The target was a phosphohistidine phosphatase from Bacteroidota, an enzyme that removes phosphate from histidine. Its partner was a 77-residue minibinder with two helices.

Target sequence: MKQLVLVRHAKAVQYDYENDFSRELTPRGLEDAVKVSIHLREQGIVPRLIISSPAVRALQTAEIFAGTFSYPLKKIRKEHDLYHGYTTGDFLKLLRTTPDEEDVVYVFGHNPNFENYAWNICRSFSGELPTCSAVVIDLPIERWAQLEARTGTLVMQVNPKSLPR

Starting binder: QKFDKDKNGELSEVQMMFIRFTKMAQKMLRYSDAILMSEKASEEEKKLAREMYAILKNMYSQLEADVEEEEEEAEQQ

Computed backbone of the complex, before any changes:
């Protein structure tokens, strides 16, 4: 059994930025990332591996989660093609190379791709993925190399607006 | 790229149409993905799916910030 957590980056600034890559989280985005990560910790969903887009807004979200889980920031794995957007097939290929001891993997990135990854991996997912939403997917596999599309089961989706302040 | 708002802080009707089209394109990407992963799709069909994927992804990328802002405005506090 493996577990995948897909997280869309938290709310980022829409103005006063130099370029898209460097857009930073808003104060609301910072608060949401703390809330969502604490909730996931309370549910016992603790990462063994964190992978993130290197775009500032995604990496900042991942770093807040890492802090909540006491996960070393220097161990966050950066994947540039999470920013440019893997197809789902190429995203599955990335996941299939994951060491099998990493049984809980968090991945931070962007729409439209992350919402579509959730849909293509998890048959029971049909909703939307707002900023800072986390989708927890159980995968019926013993090894990451066995991962196939449409085999995941949705355990929960954590949206910041559904959580108390 | 980011749309400019008018003097009242509002997007034009046409700009809103582009944002809505871009949000629809987000949903359509999943079908291009599915075709690309299908064992039943021909190489010709996969070529078309890759072309569609590139177009839809590029459109979303150009308007991502505007889509995010509209999502936040549509949600009630």
């Amino acid at each position: 059994m493996k577990q995948l957590v897909l997280v869309r980056h938290a709310k980022a600034v829409q103005y006063d930025y130099e370029n898209d890559f460097s857009r930073e989280l808003t104060p609301r985005g910072l608060e949401d990332a703390v809330k969502v990560s604490i909730h996931l910790r309370e549910q016992g969903i603790v990462p063994r591996l964190i992978i993130s887009s290197p775009a500032v807004r995604a990496l900042q979200t991942a770093e807040i989660f890492a802090g909540t889980f006491s996960y070393p920031l220097k161990k966050i794995r950066k994947e540039h093609d999470l920013y440019h957007g893997y197809t789902t097939g190429d995203f599955l290929k990335l996941l299939r190379t994951t060491p099998d001891e990493e049984d809980v993997v968090y991945v931070f990135g962007h729409n439209p791709n992350f919402e579509n990854y959730a849909w293509n991996i998890c048959r029971s997912f049909s909703g939307e993925l707002p900023t800072c939403s986390a989708v927890v997917i159980d995968l019926p596999i013993e090894r990451w190399a066995q991962l196939e599309a449409r085999t995941g089961t949705l355990v929960m989706q954590v949206n910041p607006k559904s959580l108390p302040r | 790229q980011k749309f400019d708002k008018d003097k009242n802080g509002e997007l034009s009707e046409v700009q809103m149409m582009f944002i809505r089209f871009t949000k629809m394109a987000q949903k359509m990407l999943r079908y291009s993905d599915a075709i690309l992963m299908s064992e039943k799709a021909s190489e010709e069909e996969k070529k078309l799916a890759r072309e569609m994927y590139a177009i839809l992804k590029n459109m979303y990328s150009q308007l991502e910030a505007d889509v995010e802002e509209e999502e936040e405005e549509a949600e009630q506090q």

The site combined a basic patch on the target (Arg8, Lys11, Arg23, Arg57), a stretch from Tyr83 to Gly89, and a helix carrying Pro112, Asn113, Glu115, Asn116 and Trp119. All structures and binding effects described here were computed, not measured in a laboratory. Each mutant was made from and compared with the reference, the best design up to that point.

## Lys57Thr/Glu68Asp

The modelled interaction got stronger with Lys57Thr/Glu68Asp, which became the reference. Lys57 had hydrogen-bonded to the backbone of target His84; the shorter threonine bonded to that of Gly85 and stayed against Pro112 and Asn113. Glu68 had paired with target Arg23, whereas Asp68 made a backbone hydrogen bond to Lys11 and touched Gln14. The binder also shifted, bringing its Asp33 into hydrogen bonds with target Asn116 and Asn120. Neither mutation could be credited alone.

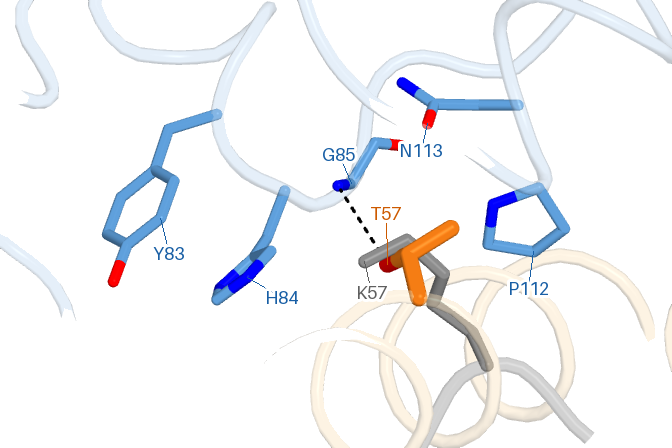
Lys57Thr is shown with target His84, Gly85, Pro112 and Asn113, the old side chain in gray, the new in orange and the target in blue. In every panel, a dashed line is a polar contact in that particular model; the discussion ignores those that don't recur across predictions.

## Tyr53Met

Tyr53Met scored far below the reference. In the second helix, the tyrosine had lain against target Tyr86 and Thr87 and hydrogen-bonded to Asn116. With methionine, the binder could not be placed reliably. A flexible chain with neither ring nor hydroxyl was presumably a poor substitute.

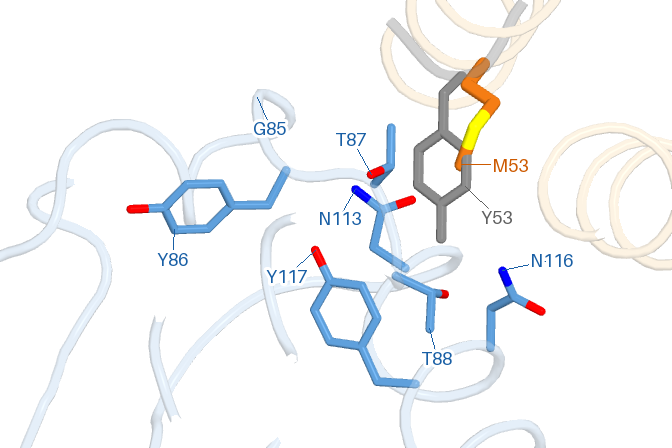
Tyr53Met is shown with target Tyr86, Thr87 and Asn116.

## Ala54Ser/Glu64Leu/Asp66Asn

Predicted binding was reduced by Ala54Ser/Glu64Leu/Asp66Asn. Glu64 had formed salt bridges with target Arg8 and Arg23, while leucine found no lasting partner. The other changes were peripheral: Ser54 lost a faint contact with target Gly85, and Asn66 settled against Gln14. Removing an acid from the basic patch was the likeliest cost, though it was not tested alone.

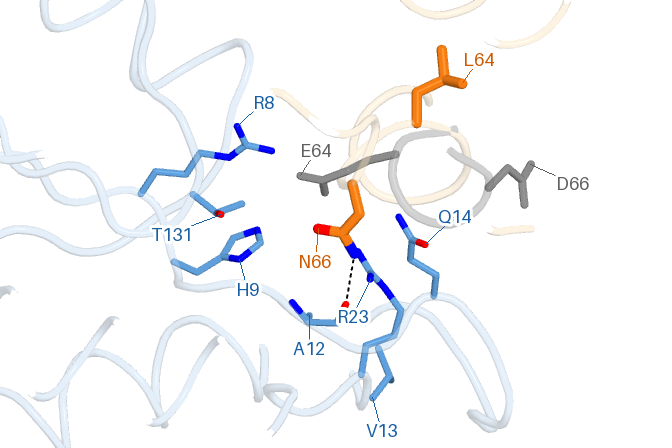
Glu64Leu and Asp66Asn are shown with target Arg8, Gln14 and Arg23.

## Arg30His/Tyr60Met/Gln62Ile

With Arg30His/Tyr60Met/Gln62Ile, the modelled interface deteriorated sharply. His30 kept the arginine's contact with target Trp119, and position 62 only grazed the target before and after. Tyr60 had covered target Asn111 and Pro112, but methionine reached only the proline. The binder moved, and its Glu64 parted from target Arg23. Loss of the broad ring may have contributed.

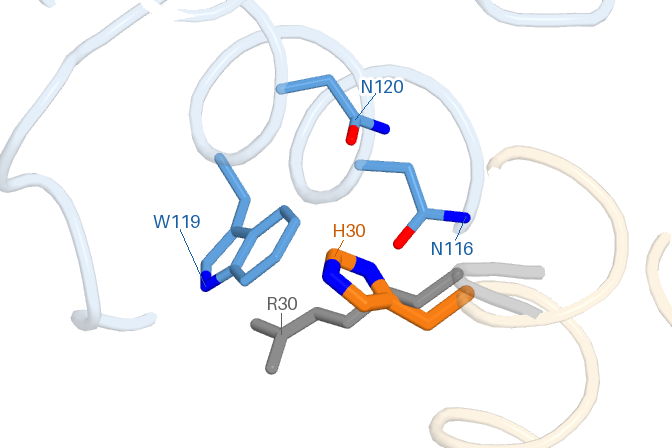
Arg30His is shown with target Asn116, Trp119 and Asn120.

## Glu69Lys

Glu69Lys made the modelled interaction weaker. Near the end of the second helix, the glutamate had touched target Gln14 and formed a backbone hydrogen bond with it; lysine made no persistent contact. Binder Asp68 gained salt bridges to target Lys11 and Arg23, evidently without compensating. A positive charge probably suited this basic neighbourhood poorly.

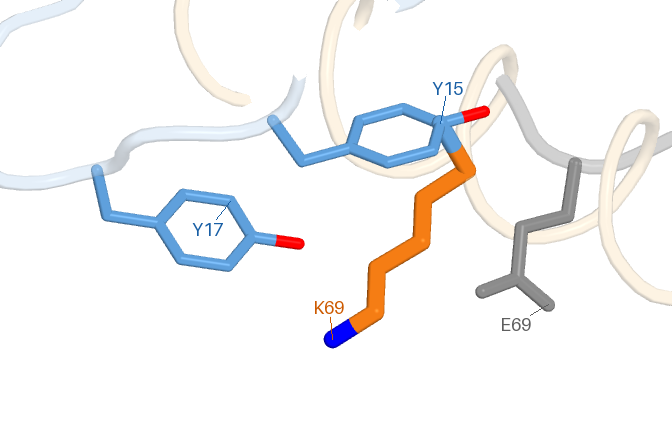
Glu69Lys is shown with target Tyr15 and Tyr17, the old binder overlaid on the new pose.

## Leu29Ala/Thr57Arg/Glu72Gly

Leu29Ala/Thr57Arg/Glu72Gly left predicted binding essentially unchanged, and the reference was kept. Ala29 still touched target Pro112 but no longer Asn116. The arginine hydrogen-bonded to the backbone of target His84 instead of Gly85, much as the original lysine had. Gly72 gave up the contact with target Lys11. New contacts, including a salt bridge from binder Lys23 to target Glu128, may have offset the losses.

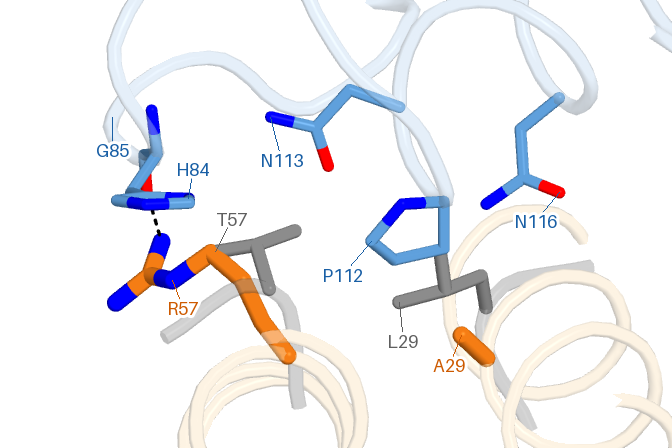
Thr57Arg and Leu29Ala are shown with target His84, Gly85, Pro112 and Asn116.

## Tyr53Asn

The modelled interaction became much weaker with Tyr53Asn, and no dependable binding arrangement emerged. Asparagine can form hydrogen bonds, but it was probably too short to lie along target Tyr86 and Thr87 while reaching Asn116. Together with the methionine result, this suggested that neither polarity nor hydrophobicity alone could replace the tyrosine.

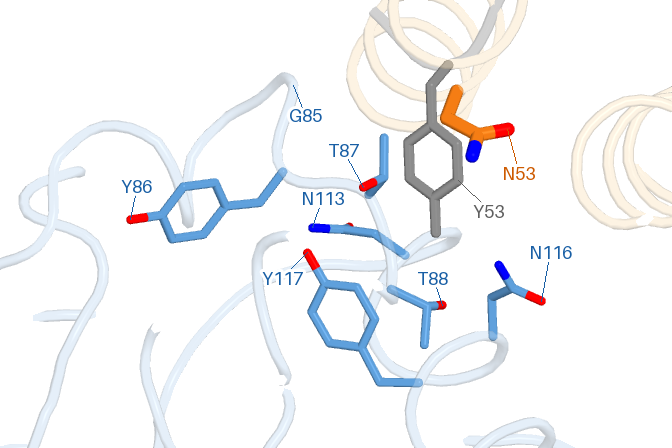
Tyr53Asn is shown with target Tyr86, Thr87 and Asn116, the mutant overlaid on the reference pose.

## Asp68Met

Asp68Met greatly reduced predicted binding. The aspartate had touched target Gln14 and made a backbone hydrogen bond to Lys11; the mutant's position on the target was uncertain. Since both glutamate and aspartate had supported a complex, the negative charge near target Lys11 and Arg23 was plausibly what methionine lacked.

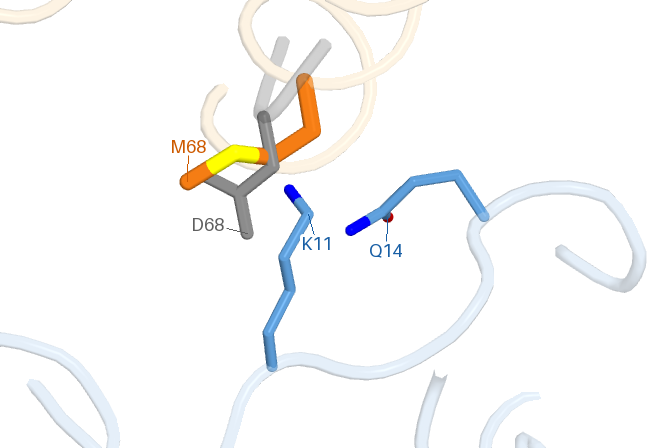
Asp68Met is shown with target Lys11 and Gln14.

## Arg30Tyr/Tyr60Gln/Glu72Tyr

The mutant Arg30Tyr/Tyr60Gln/Glu72Tyr scored well below the reference, a large drop. Tyr30 kept the contact with target Trp119 and added Asn120, while Tyr72 lost touch with Lys11. Gln60, like the earlier methionine, retained target Pro112 but not Asn111. Both mutants that replaced Tyr60 had also replaced Arg30, so the importance of these binder residues could not be separated.

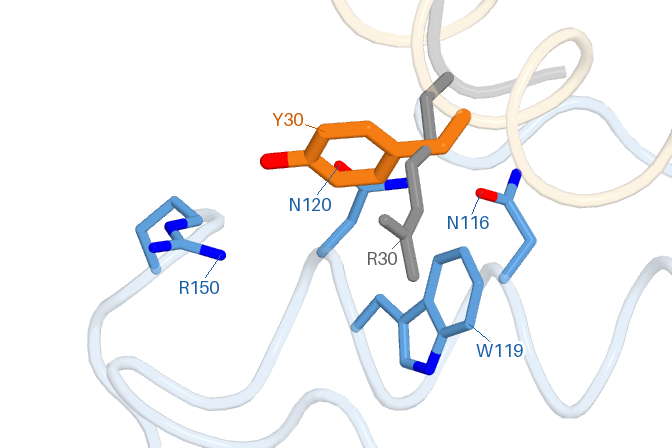
Arg30Tyr is shown with target Asn116, Trp119 and Asn120.

## Met37His

The modelled interface deteriorated severely with Met37His. The methionine, in the first helix, had rested on target Thr88, and histidine left the binder without a convincing placement. A rigid, polar ring may have fitted badly where a pliable nonpolar chain had lain, although that modest contact did not fully explain so large an effect.

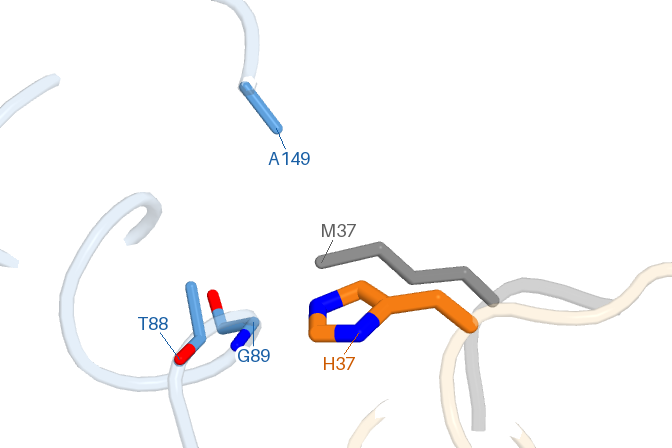
Met37His is shown with target Thr88, Gly89 and Ala149.

## Ser61His

Predicted binding was improved by Ser61His, and this mutant became the reference. Midway along the second helix, serine had hydrogen-bonded to target His84. Histidine instead bonded to target Arg57 and the backbone of Tyr83, and nestled against Tyr83 and His110. Binder Glu64 also gained a salt bridge to target Arg57. The ring apparently filled space that serine could not, while still satisfying polar partners.

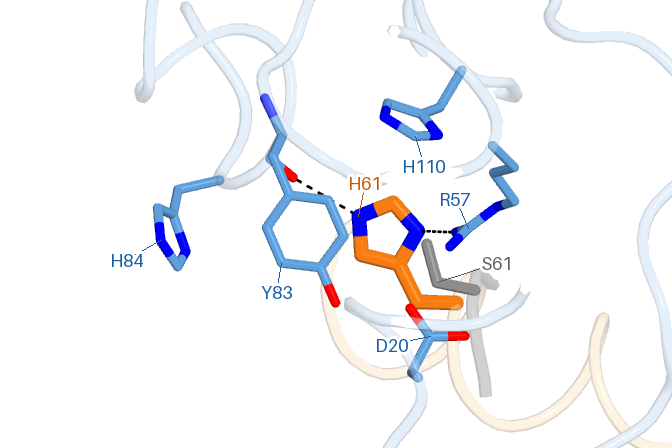
Ser61His is shown with target Arg57, Tyr83, His84 and His110.

## Thr57Val/Glu64Gln

Thr57Val/Glu64Gln weakened the modelled interaction. Both mutations roughly preserved shape while changing chemistry. Valine, lacking a hydroxyl, lost the hydrogen bond to target Asn113 and the contact with His84, keeping Gly85. Glutamine touched target Arg23 and bonded to the backbone of Gln14, but the salt bridges to Arg8, Arg23 and Arg57 were gone, and the binder shifted. Either mutation could have been responsible, though the result echoed the earlier removal of this acid.

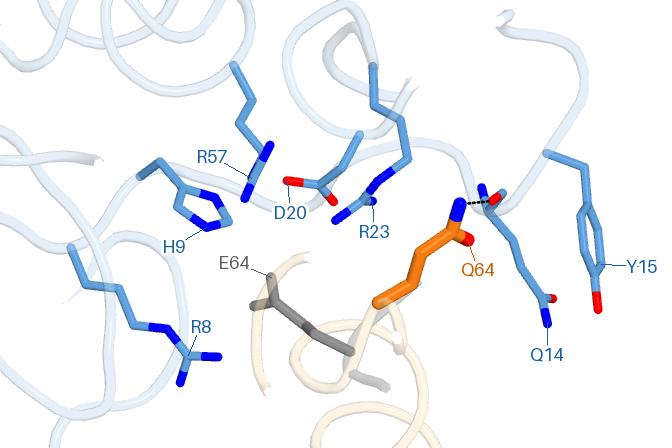
Glu64Gln is shown with target Arg8, Gln14, Arg23 and Arg57.

## Ala54Lys

Ala54Lys scored about level with the reference and was not carried forward. Alanine had only brushed target His84, and lysine did the same. Tolerance of a long, charged side chain suggested that this position lay at the edge of the interface.

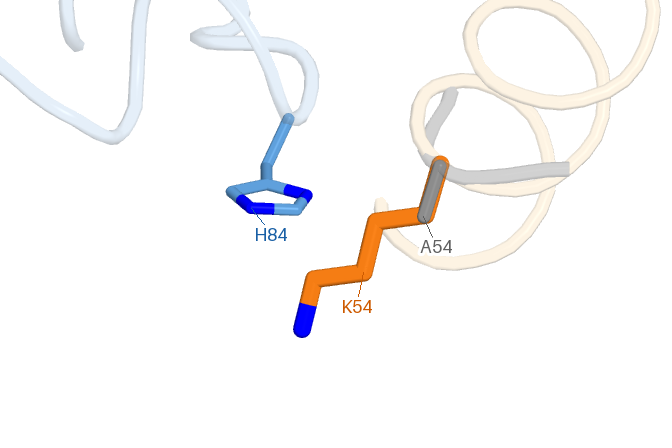
Ala54Lys is shown with target His84.

## Val14Leu/Gln26Leu/Leu29Gln

The modelled interface improved with Val14Leu/Gln26Leu/Leu29Gln, which became the reference. Position 14 had no stable target contact in either form. Gln26 had hydrogen-bonded to target Glu115, whereas leucine lay against Pro112 and Glu115. Conversely, Leu29 had touched target Pro112, Asn113 and Asn116, whereas glutamine hydrogen-bonded to Asn113. Binder Arg30 also gained a bond to target Asn116. The exchange plausibly kept the proline covered while giving the asparagine a polar partner, but no mutation was isolated.

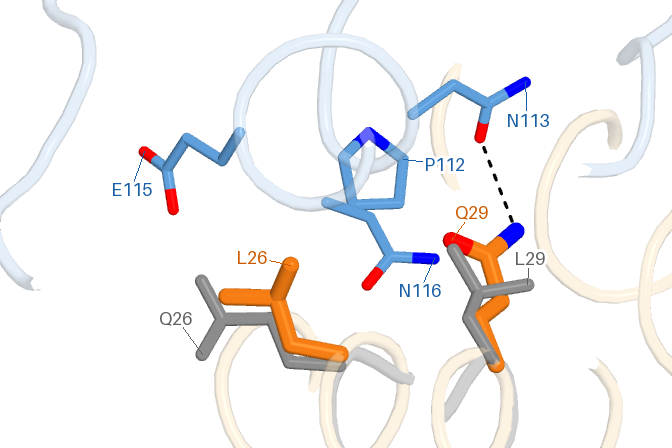
Leu29Gln and Gln26Leu are shown with target Pro112, Asn113, Glu115 and Asn116.

## Asp33Gln/Glu72Arg

Asp33Gln/Glu72Arg caused a steep fall in predicted binding. Asp33 had hydrogen-bonded to both the side chain and backbone of target Thr88. The longer glutamine still touched Thr88 but bonded to the backbone of Gly89, and binder Met37 lost its contact with Thr88. Arg72 met target Tyr15 instead of Val13, while binder Asp68 came away from Lys11 and Ala12. Both the altered hydrogen bonds and the charge reversal could have mattered.

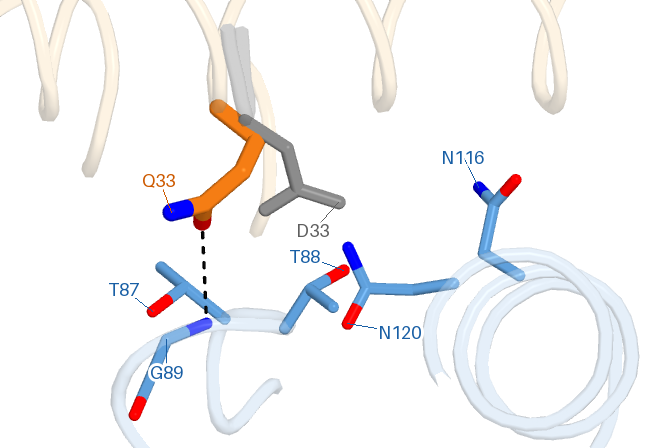
Asp33Gln is shown with target Thr87, Thr88 and Gly89.

## The final design and the target's preferences

The best design carried Val14Leu/Gln26Leu/Leu29Gln/Lys57Thr/Ser61His/Glu68Asp. Its predicted binding was far better than the starting binder's, and its interface was modelled with confidence.

Final binder: QKFDKDKNGELSELQMMFIRFTKMALKMQRYSDAILMSEKASEEEKKLAREMYAILTNMYHQLEADVDEEEEEAEQQ

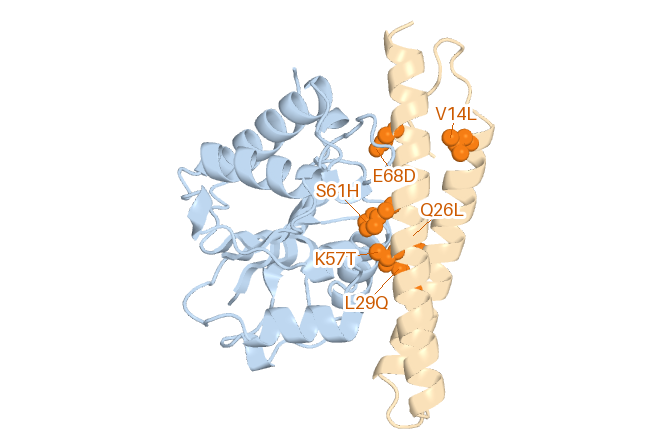
The final complex is shown with the target in pale blue, the binder in pale orange and the mutated side chains as orange spheres.

The clearest evidence came from single mutations. The predictions favored binder Tyr53 along target Tyr86 and Thr87, flexible Met37 on Thr88, and a hydrogen-bonding ring, His61, among target Arg57, Tyr83 and His110. They also favored the acids Asp68 and Glu69 near the basic patch.

Combined mutations suggested further preferences: acidic Glu64 facing the target's arginines, short acidic Asp33 on target Thr88, and aromatic Tyr60 over Asn111 and Pro112. Along the target helix, the predictions favored nonpolar Leu26 with polar Gln29 and Arg30. Binder position 57 seemed to suit a hydrogen-bond donor, while position 54 accepted lysine as readily as alanine.

The changes to avoid, on these predictions, were replacing Tyr53, putting histidine at position 37, and neutralizing or reversing the binder's charges at positions 64, 68 and 69.